# Nanobody design review: the RPABC3 interface

The nanobody covers a mixed surface on RPABC3, a subunit shared by eukaryotic RNA polymerases I, II and III. The site spans strands bearing hydrophobic and aromatic side chains, a tyrosine-rich helical stretch and neighbouring loops, with acidic residues among them. All structures and binding effects here are computed, not measured.

Target sequence: MSHHNLFEDVFEVLEVDPDGKKFDKVSRLYCRSENYDMELQLDVNSDLFTSGPASKFSLVLARTLNLDGSIDDANYYSYAVNDKPTLADKYEYVMFGKVFKFNTPEGHSSQHSLEAYVSFGGLLMSLKGEPRNLQSLDLDQRVYLLMRAV

Starting nanobody: QVQLVESGGGSVQAGGSLRLSCVASGDTSRSRVLGWFRQAPGKEREGVAALVSGFGSTYYADSVKGRFTVSLDNAKNTVYLQMNSLKPEDTALYYCAARRPVPGETDPFAYYQYWGQGTQVTVSA

A model of the two together, with the target as the first chain:
Amino acid sequence: MSHHNLFEDVFEVLEVDPDGKKFDKVSRLYCRSENYDMELQLDVNSDLFTSGPASKFSLVLARTLNLDGSIDDANYYSYAVNDKPTLADKYEYVMFGKVFKFNTPEGHSSQHSLEAYVSFGGLLMSLKGEPRNLQSLDLDQRVYLLMRAV
Amino acid sequence: QVQLVESGGGSVQAGGSLRLSCVASGDTSRSRVLGWFRQAPGKEREGVAALVSGFGSTYYADSVKGRFTVSLDNAKNTVYLQMNSLKPEDTALYYCAARRPVPGETDPFAYYQYWGQGTQVTVSA
């Protein structure tokens, strides 16, 4: 059951670091969604994630890693040291962060395009598309980003 | 529960090559980050190479970069470490290890849960 997922789509990588790397262990991906005509910019830890143009991945934003949907005070260290099954077990790359900004992209009305910004400890995500596809996200919401290859 | 069994260790002259194998069994679906570690006598265990299954991302310690290659055969649940241009400094007990993805963790060699028993590699001058 995925009723605690806030967003789910498949993205194709279009470009990696087109302006060059600004930080040694960070790559910036520019991606387009397969299902919702969404645009994604995403900073990733390049020591744990390498991908090139035309690669595809599944991306989920979730409120909690608990399989029963419960929300606790997040202690991701406990996920690292215990053997409890979690949503993260189904994915290959996982980050924890917070929605910090919404914007209406220049030249668009808010009815046509909305841009959500998430920070994962300084790694930036920008997710842009039709507002109905982002309606589950709220300002200051804590989220897990989960990705796996497809 | 994941069980890891290494093989392929042995003795070789400097400049030679060896390929280590690590067969994984049990519930491997949760352990998407796979690594090789080594421990020389009197030294701390250190990370050598890591691989994220699915994406296929790899990371290498500076001391082995360009000489060692980690790879995965999903059909056989087997992780390989190809070791070329071996040096006496590579002499160690080599371990295969696995972990689950850890939210926000940036160190490819942190928080490994499952470990093999190790296979000895000895490189003579």

Residues are numbered sequentially along each chain, not by an antibody scheme. Every edit is to the binder, and each variant is compared with the working design, the best so far, which is initially the starting nanobody.

## V52I + P103F

V52 in CDR2 rests against target L48 and E92, and P103 in CDR3 against target V94 and Y144. The variant ranks far lower. It has no reliable bound model; the larger side chains may crowd a close fit.

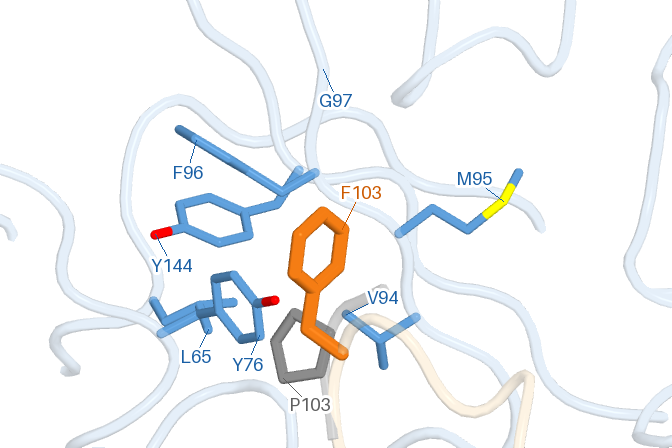
P103F overlaid on the earlier pose, with the old side chain gray, the new one orange, and target residues including Y76, V94 and Y144 blue. Only one of the repeated predictions is pictured each time, with dashes for its possible hydrogen bonds; the text follows the consensus of the predictions, so the two can differ.

## V52I + T106L

The same edit at V52, beside target L48 and E92, is paired with one at CDR3 T106, whose backbone hydrogen-bonds to target N45. The predicted effect is negative. I52 keeps target L48 but loses E92, while L106 loses the hydrogen bond and only grazes the surface. Either loss could account for the decline.

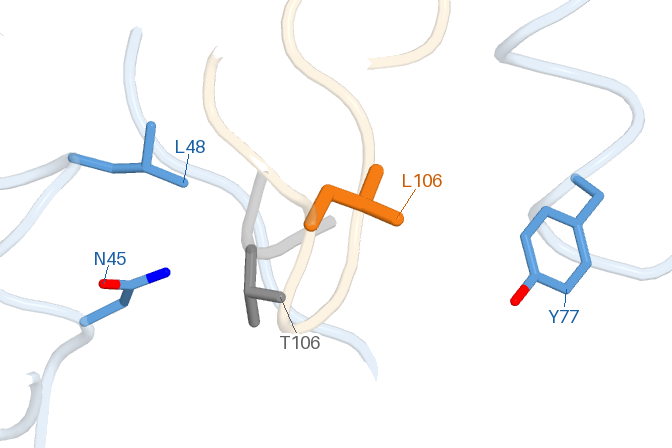
T106L beside target N45, L48 and Y77.

## R99L + P103Y

In CDR3, R99 only brushes target L48, whereas P103 sits on target V94 and Y144. This variant is a much poorer predicted binder. No dependable pose emerges. A second setback with an aromatic residue at 103 suggests that proline's compact ring matters, though R99L may contribute.

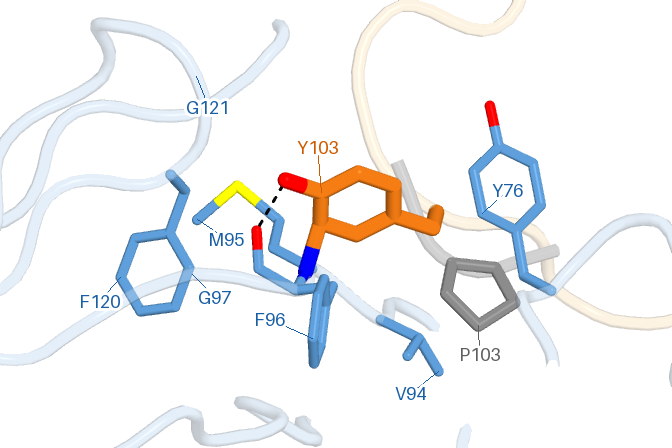
P103Y near target Y76, V94, F96 and F120.

## F55Y + S57N

In CDR2, F55 lies among target F49, F57, E92, M147, R148 and A149, and S57 hydrogen-bonds to target L48 and T50. The pair is expected to reduce affinity sharply. The binder cannot be placed with confidence. Possibly the tyrosine hydroxyl suits a largely nonpolar site poorly, or asparagine is too long for serine's hydrogen bonds.

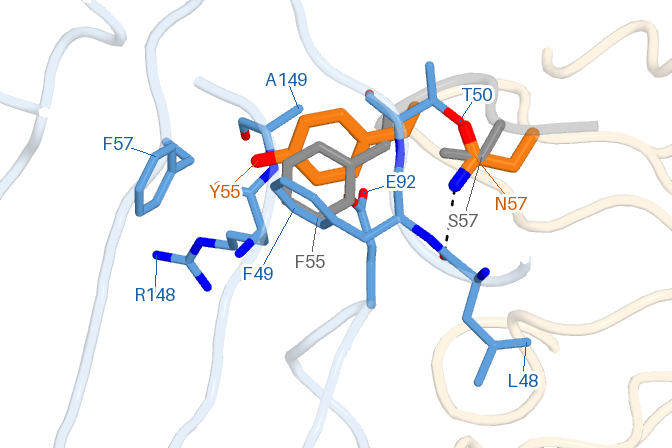
F55Y + S57N with target L48, F49, T50 and E92.

## P103I + Y111N

P103 contacts target V94 and Y144, and Y111, also in CDR3, leans on target Y77 and A80. The result ranks well below the working design. Its binding mode is unresolved, but a looser loop and a missing aromatic contact are both plausible costs.

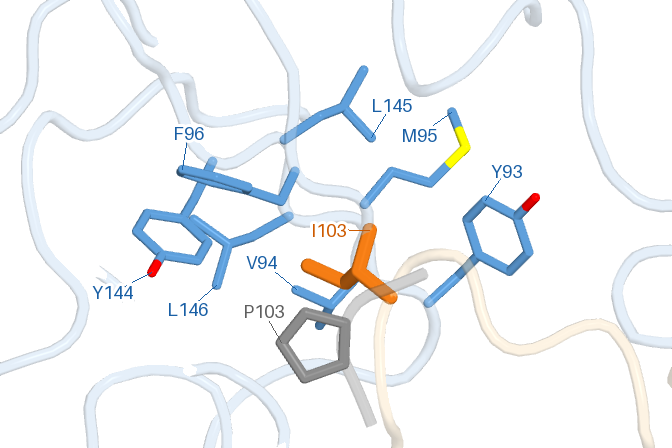
P103I overlaid on the earlier pose, near target V94, F96 and Y144.

## F55L + Y59F

F55 occupies the patch around target F49, and Y59 in CDR2 touches target D47. Predicted binding is essentially unchanged. L55 retains target F49, A149 and the backbone hydrogen bond to E92, and F59 still meets target D47. Neither the ring at 55 nor the hydroxyl at 59 appears essential. The edits are not carried forward.

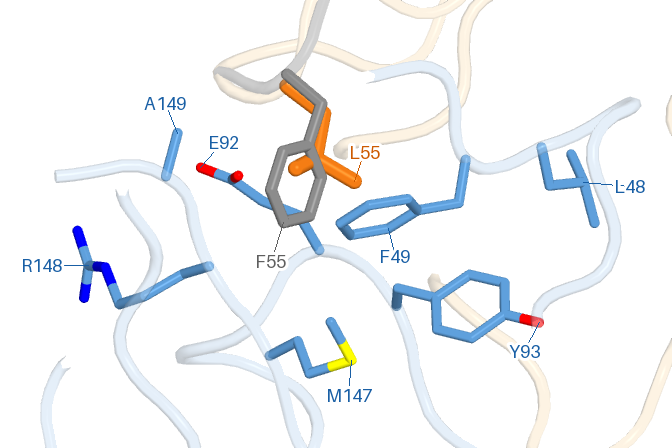
F55L among target F49, E92 and A149.

## R30H + F55W

R30 in CDR1 forms salt bridges with target D83 and D89, while F55 bonds through its backbone to target E92. The predicted effect is strongly negative. H30 merely touches target D83, and W55 stays in its patch but loses the hydrogen bond. Binder V52, S57 and P108 also lose contacts. Lost positive charge and displacement by the bulky indole are both likely factors.

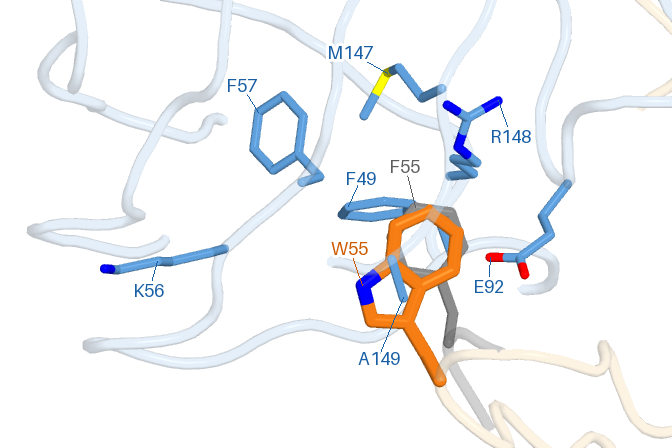
F55W among target F49, E92, M147 and R148.

## F55T + Y111F

The edited residues are F55, against target F49 and its neighbours, and Y111, against target Y77 and A80. The variant ranks much lower, with no trustworthy pose. Threonine may be too small and polar for a site that accepts leucine, although removing the hydroxyl at 111 could also matter.

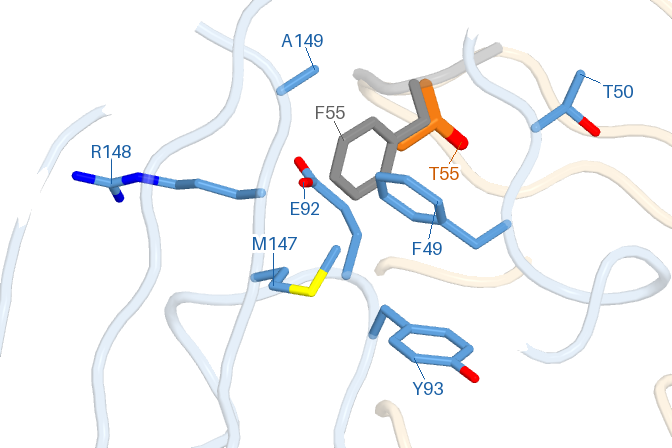
F55T near target F49, E92 and M147.

## R30D + F55L

R30 pairs with target D83 and D89, and F55 adjoins target F49. A large reduction in affinity is expected. The modelled complex is too uncertain to read. Because F55L is tolerated alongside Y59F, suspicion falls on D30, which would face two like charges.

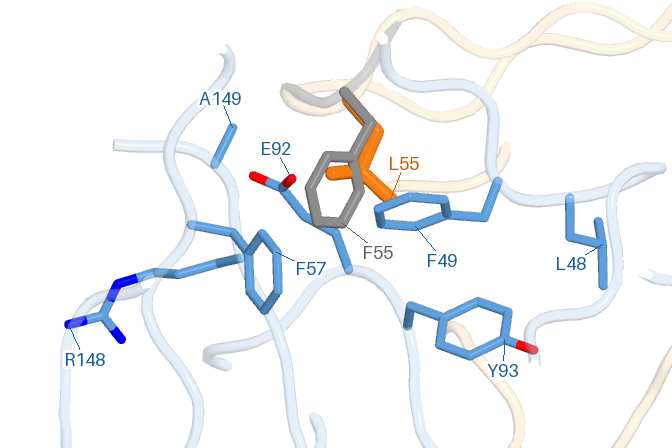
F55L overlaid on the earlier pose, beside target F49, F57 and E92.

## V102W + E105W

In CDR3, V102 touches target A80, and E105 skims target N45 and L48. The double tryptophan is a far poorer predicted binder. W102 spreads over target Y76, Y77 and A80, while W105 finds no stable partner. Binder R100 and Q113 even gain hydrogen bonds, so the contacts do not explain the drop.

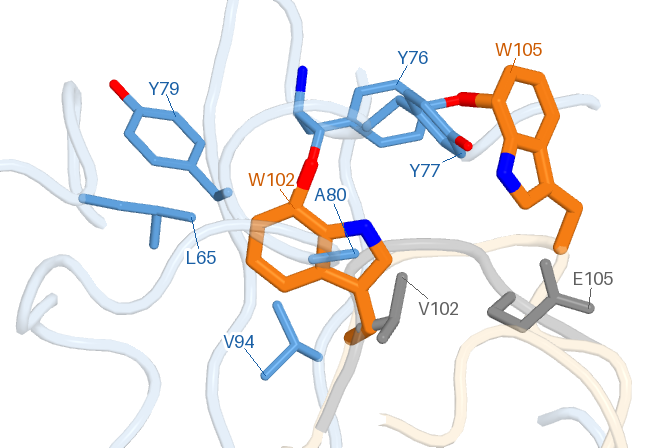
V102W + E105W with target Y76, Y77 and A80.

## R32K + R100E

R32 in CDR1 makes a salt bridge with target E92. R100 in CDR3 makes one with target D89 and also bonds to the backbone of target N82 and K84. These edits rank far lower and leave the pose undetermined. Charge reversal beside an acidic surface is the likeliest cause, but the shorter lysine may add to it.

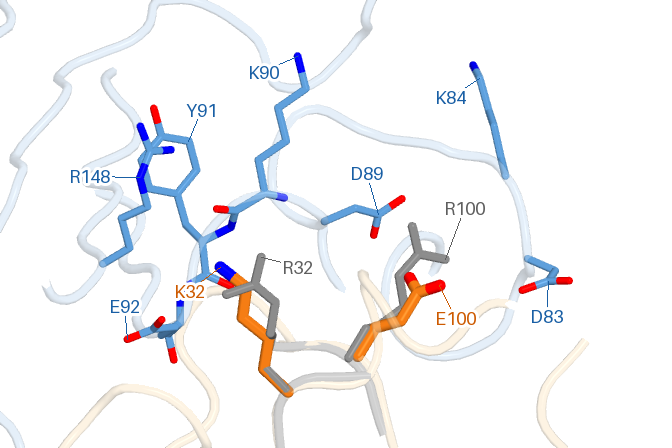
R32K + R100E overlaid on the earlier pose, near target D83, D89 and E92.

## S57T + V102I

S57 hydrogen-bonds to the target loop at L48 and T50, and V102 rests on target A80. Together the edits are expected to enhance affinity, and both enter the working design.

T57 keeps the bonds to target T50 and trades the one to L48 for packing. I102 stays on target A80, while binder R32, R100 and Q113 gain hydrogen bonds to the target backbone. Each edit adds one carbon while preserving the residue's chemistry, which probably tightens the fit. Their separate shares are unknown.

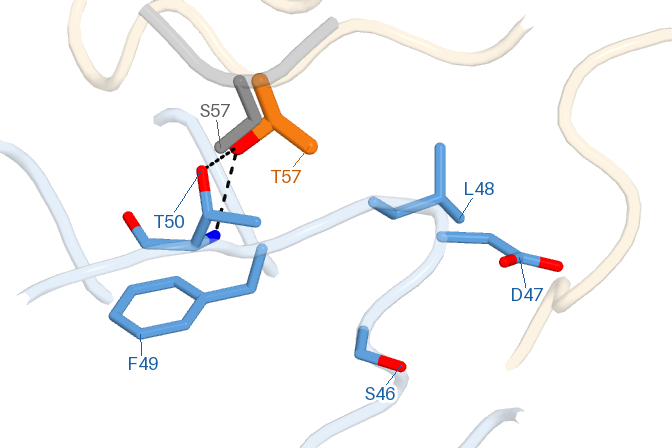
S57T beside target L48, F49 and T50.

## P103V + G104W

P103 now contacts target Y76, V94 and Y144, and its CDR3 neighbour G104 pairs backbone to backbone with target V94. The predicted effect is large and negative. V103 shifts to target L48 and Y93, W104 meets target Y76, and binder residues 101 and 103 take over the backbone pairing. Binder R32 loses its salt bridge to target E92. The loop seems to slip out of register, at a cost elsewhere.

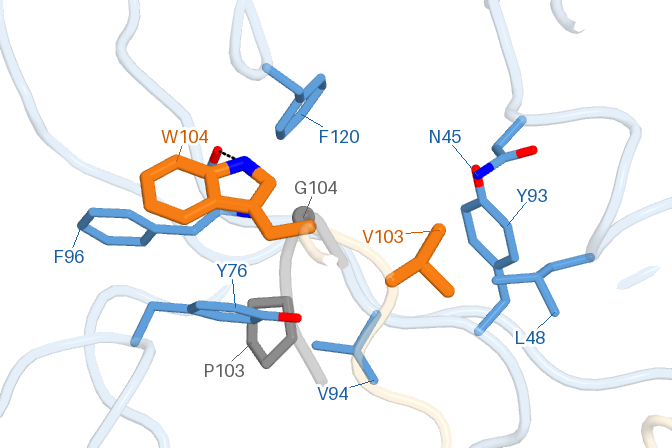
P103V + G104W near target L48, Y76, Y93 and V94, with the old binder overlaid on the new pose.

## S53P + G104L

S53 in CDR2 has only a glancing contact with target E92, while G104 bonds to target V94. The variant ranks far below the working design. L104 keeps that bond and lies against target L48 and Y93, and P53 remains peripheral. Binder F55 and T106 lose their backbone hydrogen bonds, perhaps because proline distorts CDR2 or leucine displaces CDR3.

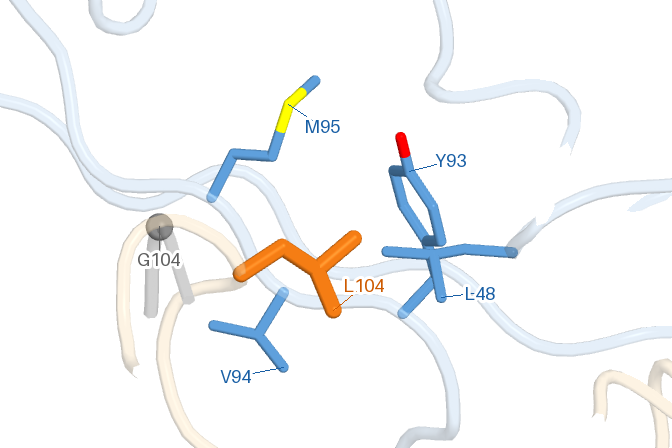
G104L with target L48, Y93 and V94.

## S53I + G104L

Here isoleucine replaces S53, at the edge of target E92, and leucine again replaces the glycine bonded to target V94. This is a poorer predicted binder. L104 reaches target Y76 and F96 but gives up the backbone bond, and I53 gains no real contact. Binder F55 again loses its hydrogen bond to target E92, suggesting that S53 helps shape CDR2.

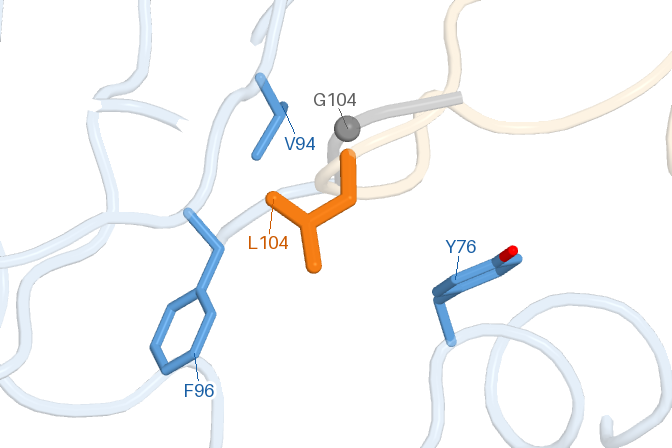
G104L with target Y76, V94 and F96.

## F55L + G104M

F55 fills the patch around target F49, and G104 holds target V94 through its backbone alone. The variant ranks higher, and both edits are carried forward.

L55 keeps target F49 and the backbone bond to E92. M104 exchanges the V94 bond for packing against target Y76, M95, F96 and F120. Flexible, unbranched methionine may settle into this aromatic patch more readily than leucine or tryptophan. Since F55L + Y59F is neutral, G104M is the likelier source of the gain, though it is never tested alone.

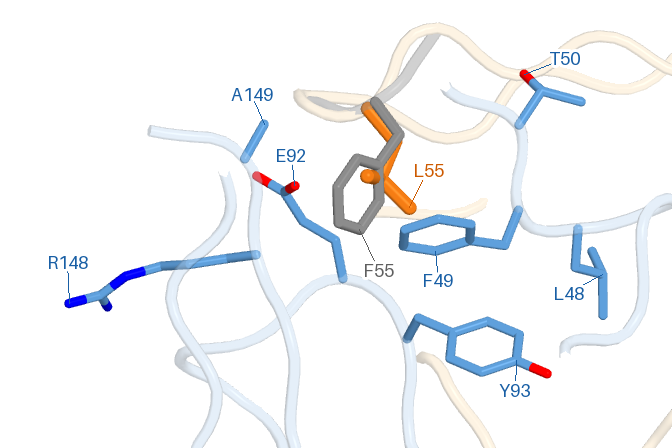
F55L beside target L48, F49 and E92.

## V52M + Y59E

V52 lies against target L48 and E92, and Y59 against target D47. The edits are expected to reduce affinity greatly, and no convincing complex forms in the model. Glutamate could be repelled by target D47, and methionine may overfill valine's space.

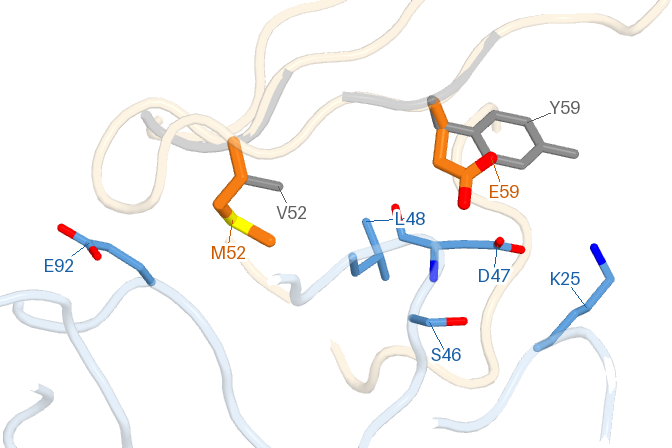
V52M + Y59E overlaid on the earlier pose, near target D47, L48 and E92.

## S57T + V102I + F55L + G104M

The best design overall carries these four edits. It ranks far higher than the starting nanobody, and its interface is modelled with confidence.

Final sequence: QVQLVESGGGSVQAGGSLRLSCVASGDTSRSRVLGWFRQAPGKEREGVAALVSGLGTTYYADSVKGRFTVSLDNAKNTVYLQMNSLKPEDTALYYCAARRPIPMETDPFAYYQYWGQGTQVTVSA

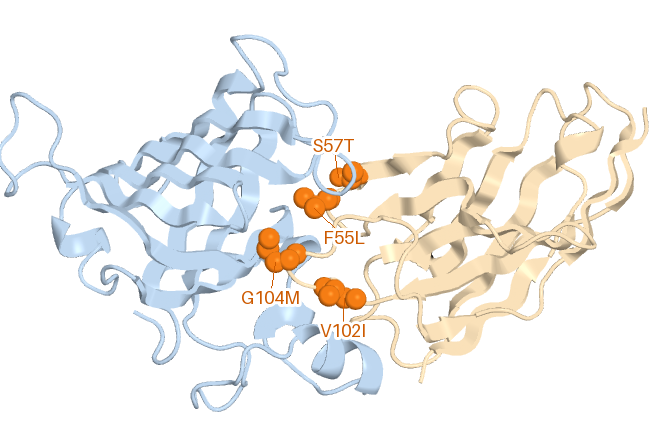
The whole final complex, with the target pale blue, the binder pale orange and the side chains changed from the start as orange spheres.

## What RPABC3 wants from a binder

The predictions favor arginines at binder positions 30, 32 and 100, facing target D83, D89 and E92. In CDR2 they favor valine at 52, serine at 53, leucine or phenylalanine at 55, a small hydroxyl-bearing residue such as threonine at 57, and an aromatic ring at 59. In CDR3 they favor a modest aliphatic residue at 102, proline at 103, and methionine at 104 reaching toward target F96 and F120, with binder T106 and Y111 retained.

They disfavor acidic residues at 30, 59 or 100, polar replacements at 55, any tested replacement of P103, and tryptophan wherever it is tried. Because all edits come in pairs, these preferences for single positions are inferences. Overall, the predictions favor moderate additions of nonpolar packing that preserve the salt bridges and the backbone hydrogen bond from binder position 55 to target E92.